# Nanobody side chains at a mixed surface on ribonuclease VapC

This site on ribonuclease VapC from Chloroflexota mixes nonpolar side chains with charged groups and exposed backbone. A binder has to cover the greasy parts without stranding polar groups away from water or a hydrogen-bond partner. All structures and binding outcomes here are predictions, with no affinity measurements behind them.

Target, possibly one domain of the protein: MTYLVDSDWVADYLKGRPGAVTLLDRLFPDGIAISIVTFAEVCEGIYYGRDPKRNEQIFRRFLEGVIVVGISRPIARRFALIRGNLRAKGQLIPQPDLFIAATALHHRFTLLTRNAKDFERIHDLKLYQSELPAG

Starting nanobody: QVQLVESGGGLVQPGGSLRLSCAASGFTFKFYQFNWYRQVPGQGLEWVTSIIGKTRTYYADSVKGRFTVSRDNPKSTVSLQMNSLKPEDTGVYYCMALDLVVLLQRHWGQGTQVTVSS

The predicted pose of the binder on its target:
Amino acid sequence: MTYLVDSDWVADYLKGRPGAVTLLDRLFPDGIAISIVTFAEVCEGIYYGRDPKRNEQIFRRFLEGVIVVGISRPIARRFALIRGNLRAKGQLIPQPDLFIAATALHHRFTLLTRNAKDFERIHDLKLYQSELPAG
Amino acid sequence: QVQLVESGGGLVQPGGSLRLSCAASGFTFKFYQFNWYRQVPGQGLEWVTSIIGKTRTYYADSVKGRFTVSRDNPKSTVSLQMNSLKPEDTGVYYCMALDLVVLLQRHWGQGTQVTVSS
């Protein structure tokens, strides 16, 4: 099973937060992806945060074990369908999150996020529950 | 076609050592993560260890300190050094390659038997 990890979890991992390190290290054997949107959000935090050279080196090491997934035409079409549906219900969420959701749906990835409430509005999206057996 | 061939299994006494090898062909070796799994009698498939790049290694708690995974990119091989073997380490050991460039495609070897018995 492949996990799509959002920027909050990646940022916590790069900071060495024990919960994030423990969880993501457990998931690496199964395969980890990040969206190009998550890549951009993490880069912004590094470039405009404290100690960007050190944090860029840490991120480069993290990236050795992940796939960065771009936004294809099928992903963009799914984004449009989700966004239109949520707009009609008055339930819009931020566009970066919608691209992440569309990426997870297209590739059938399980999304790891701290903001499950917003993503629960998106049908068929698999969300990581805190404790799944490794198998 | 990607091929993985495990070797080095055998019969060994408790406390003994074995070195497993996984020979890979048909792809650009350096772009892959490698994993060892084992099929233990009476249990399902169990993850043992992973190696990402040259220095990033992960181990199941049951093998930490006893097993060491390494890779030799020029020779396209992954090795698993197993020390202080216990009867519960008995099983069929599988090498699995995970493609980190093309959407995490998985390739499995045929396995090698390890038996730890008096």

Numbering is sequential along each chain rather than by an antibody scheme, and all changes are in the binder. Initially, its CDR2 gathers around target Phe28, framework Trp47 rests on target Pro29, and CDR3 reaches target Asp30, Gly65 and His107.

## Glutamate in place of Val102

With Glu102, predicted binding is essentially unchanged. Neither side chain at this CDR3 position keeps a steady target contact, and the starting design remains the running best.

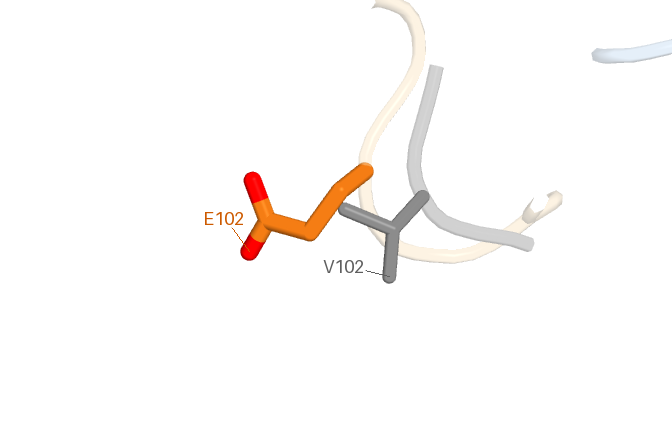
Glutamate (orange) in place of Val102 (gray), with no target residue (otherwise blue) close enough to draw. In every panel, a dashed line is a polar contact in that particular model; the text follows the consensus of the predictions, so the two can differ.

## Arginine in place of Tyr58

Arg58 reduces predicted binding. The CDR2 tyrosine lies against target Asp25 and Phe28, whereas this candidate cannot be placed reliably. A charge may sit poorly beside the phenyl ring, despite the nearby aspartate.

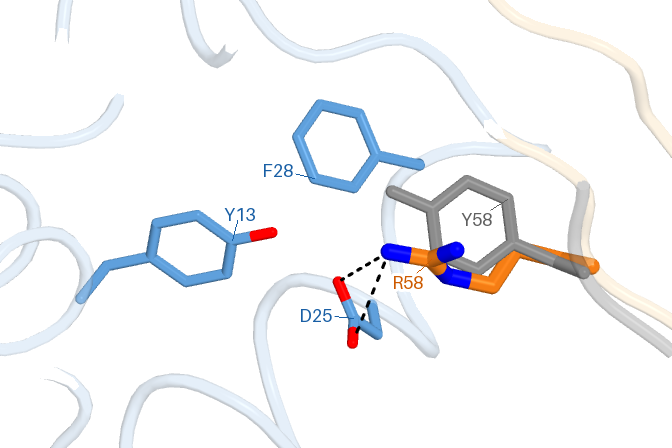
Arginine in place of Tyr58, with target Tyr13, Asp25 and Phe28.

## Methionine in place of Ile52

Predicted binding is reduced with Met52. The CDR2 isoleucine covers target Phe28 and Gly65, and its replacement leaves the binding geometry uncertain. A shorter, branched side chain may fit better here.

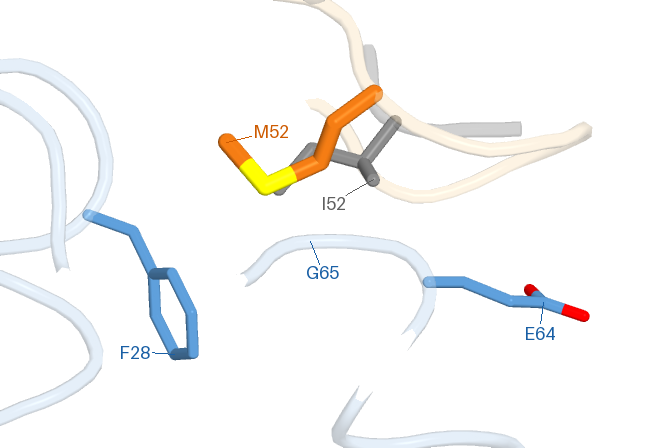
Methionine in place of Ile52, with target Phe28, Glu64 and Gly65.

## Leucine in place of Tyr58

Leu58 improves predicted binding and joins the running best. It keeps tyrosine's contacts with target Asp25 and Phe28, while binder Arg56 gains a hydrogen bond to target Tyr13. The smaller nonpolar residue may give that arginine room to settle.

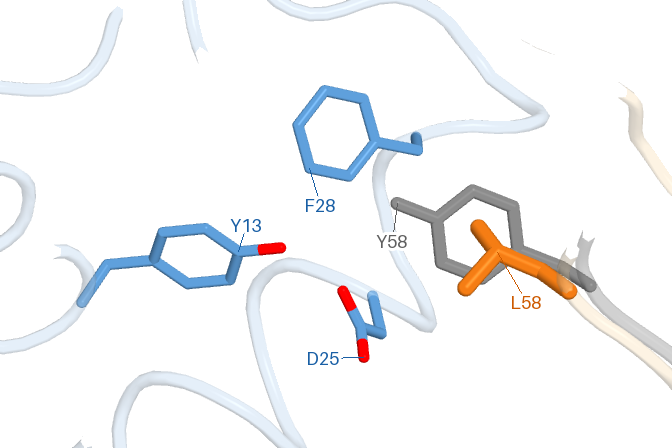
Leucine in place of Tyr58, with target Tyr13, Asp25 and Phe28.

## Proline in place of Lys54

Pro54 leaves predicted binding about the same. The CDR2 proline rests against target Glu64, which lysine only grazes, but the closer contact brings no clear benefit and the candidate is set aside.

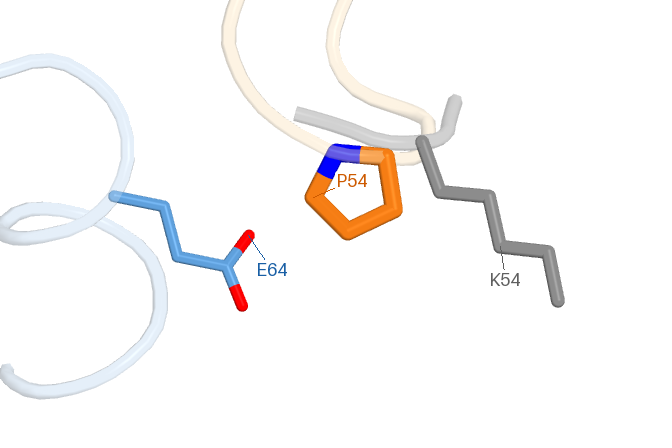
Proline in place of Lys54, with target Glu64.

## Asparagine in place of Gln33, proline in place of Lys54, glutamate in place of Val102

Together these changes greatly improve predicted binding, and all are carried forward. In CDR1, Asn33 hydrogen-bonds to the target backbone at Gly65, whereas glutamine reaches it at Phe28. Pro54 meets target Glu64, Glu102 loses valine's faint touch on target Ile67, and binder Leu100 gains contact with target Val66. The proline and glutamate each make little difference alone, which suggests a role for Asn33 or the combination, but no candidate isolates the asparagine.

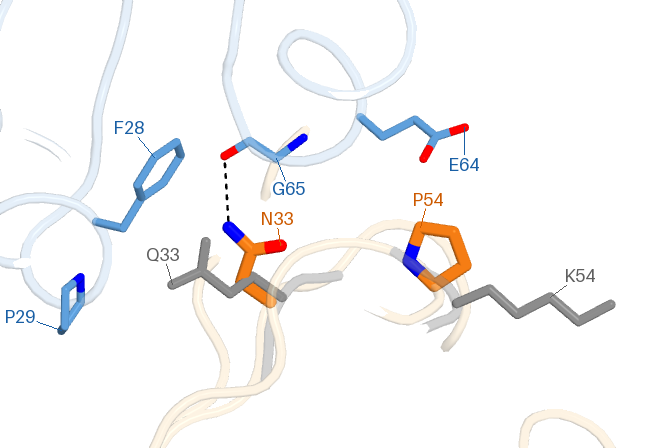
Asparagine in place of Gln33 and proline in place of Lys54, with target Phe28, Pro29, Glu64 and Gly65.

## Valine in place of Leu104, phenylalanine in place of Arg106

This CDR3 pair sharply reduces predicted binding. In the running best, Leu104 nestles among target Thr2, Gly31, Ile32 and Ile67, and Arg106 hydrogen-bonds to the backbone of target Asp30. Valine has less reach and a phenyl ring cannot donate that bond, but no dependable complex emerges to show which matters.

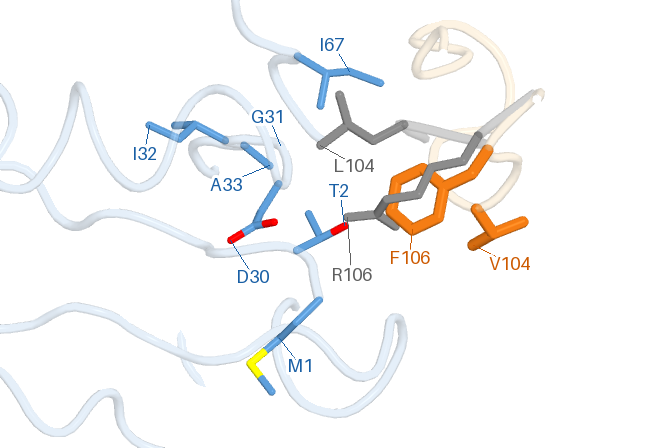
Valine in place of Leu104 and phenylalanine in place of Arg106, overlaid on the earlier pose with target Thr2, Asp30, Gly31, Ile32 and Ile67.

## Glutamate in place of Asn33, isoleucine in place of Leu104

Predicted binding is greatly reduced, and the candidate has no reliable placement. Glutamate may forfeit the hydrogen bond to target Gly65, while isoleucine's different branching may disturb the fit near target Ile32. Either could be responsible.

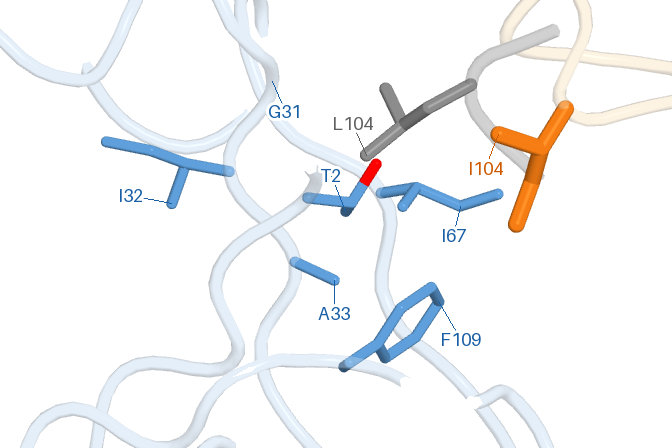
Isoleucine in place of Leu104, overlaid on the earlier pose with target Thr2, Gly31, Ile32 and Ile67.

## Leucine in place of Asn35, leucine in place of Pro54, tyrosine in place of Arg106

The result is a large reduction in predicted binding. Beforehand, Asn35 in CDR1 brushes target Pro29, Pro54 meets target Glu64, and Arg106 bonds to the backbone of target Asp30. The new contacts cannot be trusted, though losing the arginine's bond is one plausible cost.

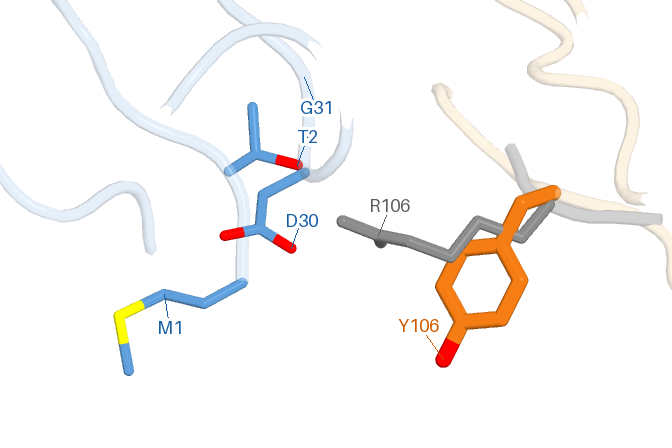
Tyrosine in place of Arg106, overlaid on the earlier pose with target Met1, Thr2, Asp30 and Gly31.

## Phenylalanine in place of Leu58, lysine in place of Leu100, threonine in place of Val101

This candidate shows reduced predicted binding. Phe58 touches target Phe28 as well as Asp25, and Thr101, like valine, only skims target Ile67. In CDR3, Lys100 gains a hydrogen bond to the backbone of target Glu64 but loses target Val66. Leucine's nonpolar contact may be worth more, although the changes are not separated.

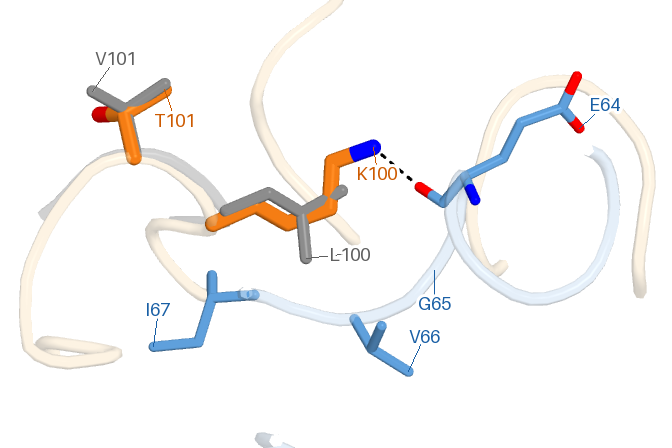
Lysine in place of Leu100 and threonine in place of Val101, with target Glu64, Gly65, Val66 and Ile67.

## Isoleucine in place of Ser50, aspartate in place of Thr55

Predicted binding is improved, and both CDR2 changes enter the running best. Serine scarcely reaches target Pro29, whereas Ile50 lies against target Phe28. Asp55 forms a salt bridge with target Arg61, where threonine has no steady partner. Both nonpolar burial and charge pairing plausibly help.

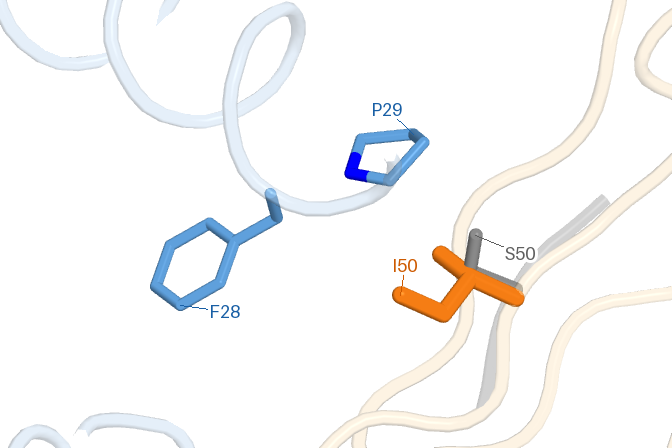
Isoleucine in place of Ser50, with target Phe28 and Pro29.

## Lysine in place of Pro54, tryptophan in place of Arg56, leucine in place of Val101

These changes strongly reduce predicted binding. Trp56 spreads over target Tyr13, Phe28, Arg61 and Phe62 but lacks arginine's hydrogen bond. Lys54 and Leu101 hold no steady contacts, binder Ile52 loses target Gly65, and binder Leu100 loses target Gly65 and Val66. The bulky ring may gain its contacts at the expense of the surrounding fit.

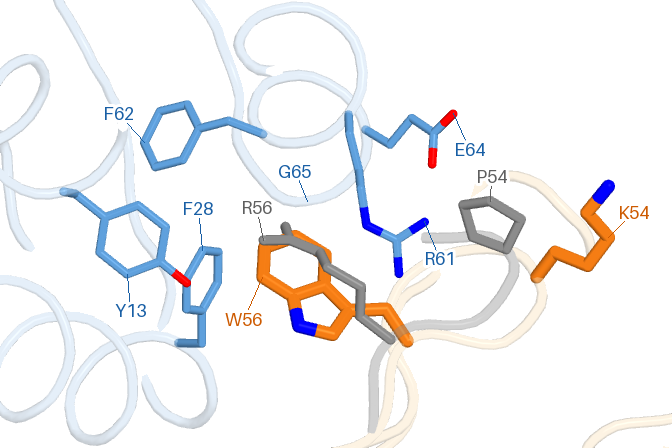
Tryptophan in place of Arg56 and lysine in place of Pro54, with target Tyr13, Phe28, Arg61, Phe62 and Glu64.

## Valine in place of Ile50

With Val50, predicted binding is reduced. Valine loses the contact with target Phe28 and only grazes target Pro29. This isolated change suggests that isoleucine's extra carbon is needed to reach the ring.

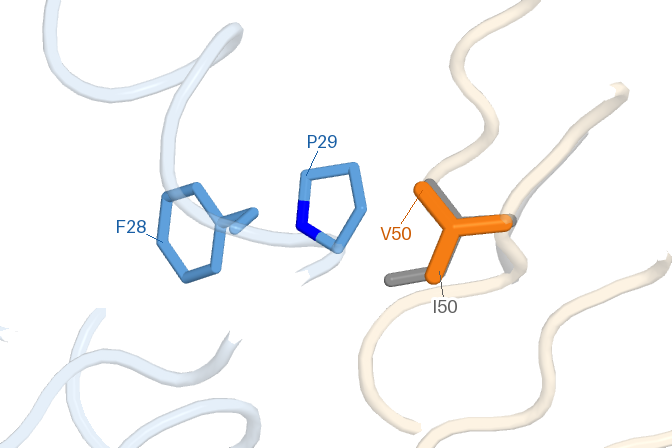
Valine in place of Ile50, with target Phe28 and Pro29.

## Lysine in place of Leu103

Lys103 leaves predicted binding effectively unchanged and is not kept. The CDR3 leucine contacts target Ile67, Val69 and His107, while lysine merely brushes Ile67. Binder Leu104 meanwhile trades target Gly31 for Phe109. The contacts do not clearly explain this tolerance.

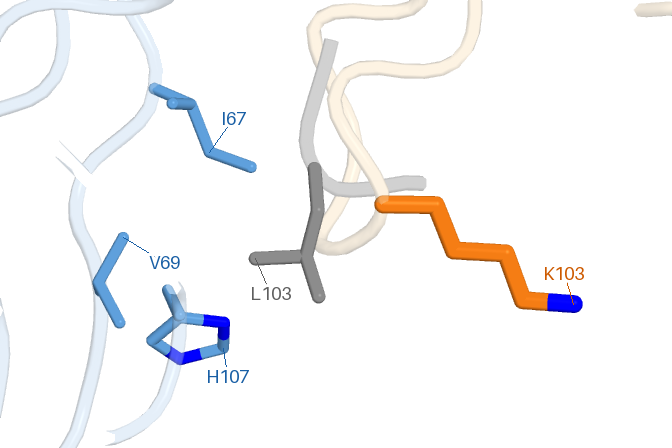
Lysine in place of Leu103, with target Ile67, Val69 and His107.

## Serine in place of Ile50, lysine in place of Leu100

The pair reduces predicted binding. Ser50 gives up target Phe28, and Lys100 exchanges target Gly65 and Val66 for contact with Ile67 and a hydrogen bond to the Glu64 backbone. The new bond apparently cannot make up for the lost packing.

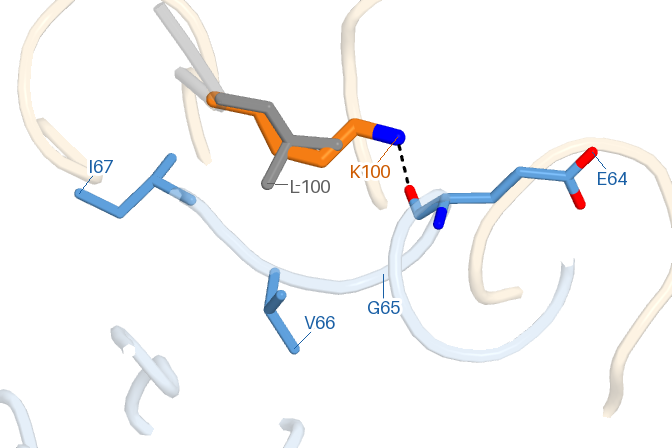
Lysine in place of Leu100, with target Glu64, Gly65, Val66 and Ile67.

## Threonine in place of Ile50, phenylalanine in place of Leu98

Here predicted binding is greatly reduced. Thr50 falls short of target Phe28. In CDR3, Phe98 presses on target Gly31, whereas leucine lightly skirts target Phe28 through Gly31. Crowding by the ring may add to the loss at position 50.

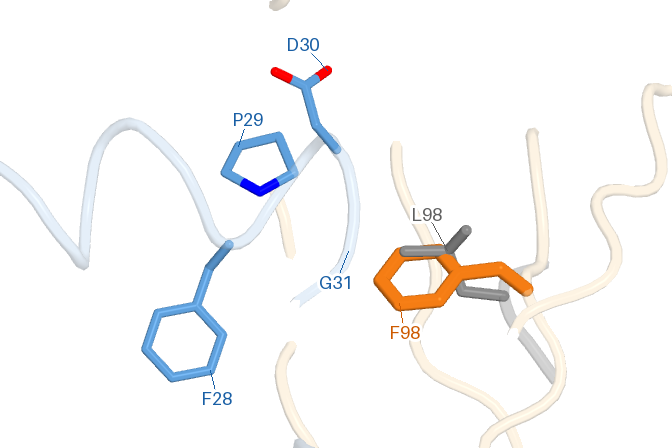
Phenylalanine in place of Leu98, with target Phe28, Pro29, Asp30 and Gly31.

## Glycine in place of Ile50, histidine in place of Arg56, isoleucine in place of Val101

Predicted binding is sharply reduced, with no trustworthy arrangement of the complex. Glycine has no side chain to offer target Phe28, and histidine may not reach target Tyr13. Both seem likelier causes than replacing Val101, which hardly meets target Ile67.

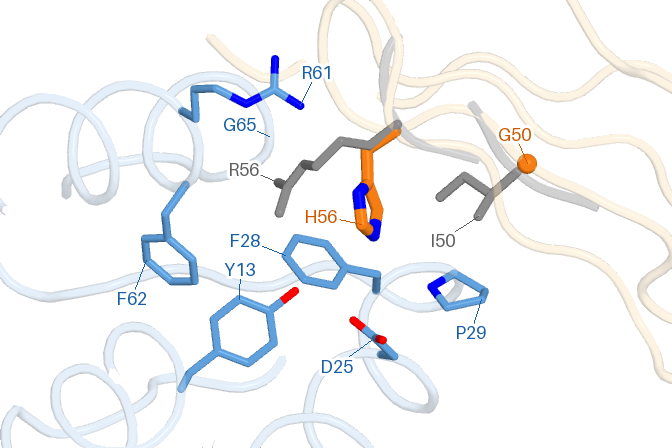
Histidine in place of Arg56 and glycine in place of Ile50, overlaid on the earlier pose with target Tyr13, Phe28, Pro29 and Arg61.

## The resulting design

The best design overall carries Asn33, Ile50, Pro54, Asp55, Leu58 and Glu102. Its interface is confidently modelled, and predicted binding is greatly improved over the start.

Its sequence: QVQLVESGGGLVQPGGSLRLSCAASGFTFKFYNFNWYRQVPGQGLEWVTIIIGPDRTLYADSVKGRFTVSRDNPKSTVSLQMNSLKPEDTGVYYCMALDLVELLQRHWGQGTQVTVSS

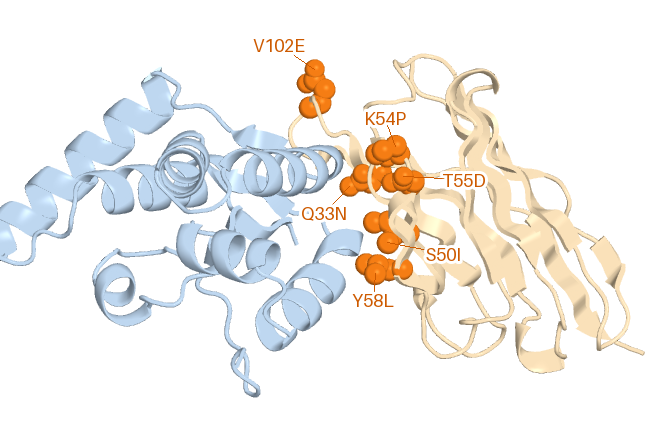
The whole complex, with the target pale blue, the binder pale orange and side chains that differ from the start as orange spheres.

## What this target wants from a binder

The predictions favor closely fitted aliphatic side chains around target Phe28 and Asp25. Binder Ile50, Ile52 and Leu58 each have support from single changes. Binder Trp47 covers target Pro29, while Leu100 and Leu104 extend the nonpolar contact to target Val66 and Ile32.

Around this core, the favored polar pairings are binder Asn33 with the target Gly65 backbone, Asp55 with target Arg61, Arg56 with target Tyr13, and Arg106 with the target Asp30 backbone. Their support comes only from combined changes. Binder positions 102 and 103 tolerate glutamate and lysine, respectively.

The predictions argue against shortening binder Ile50, placing methionine at 52 or placing arginine at 58. Less directly, they disfavor lysine at 100, bulky rings at 56, 98 or 106, and beta-branched residues at 104.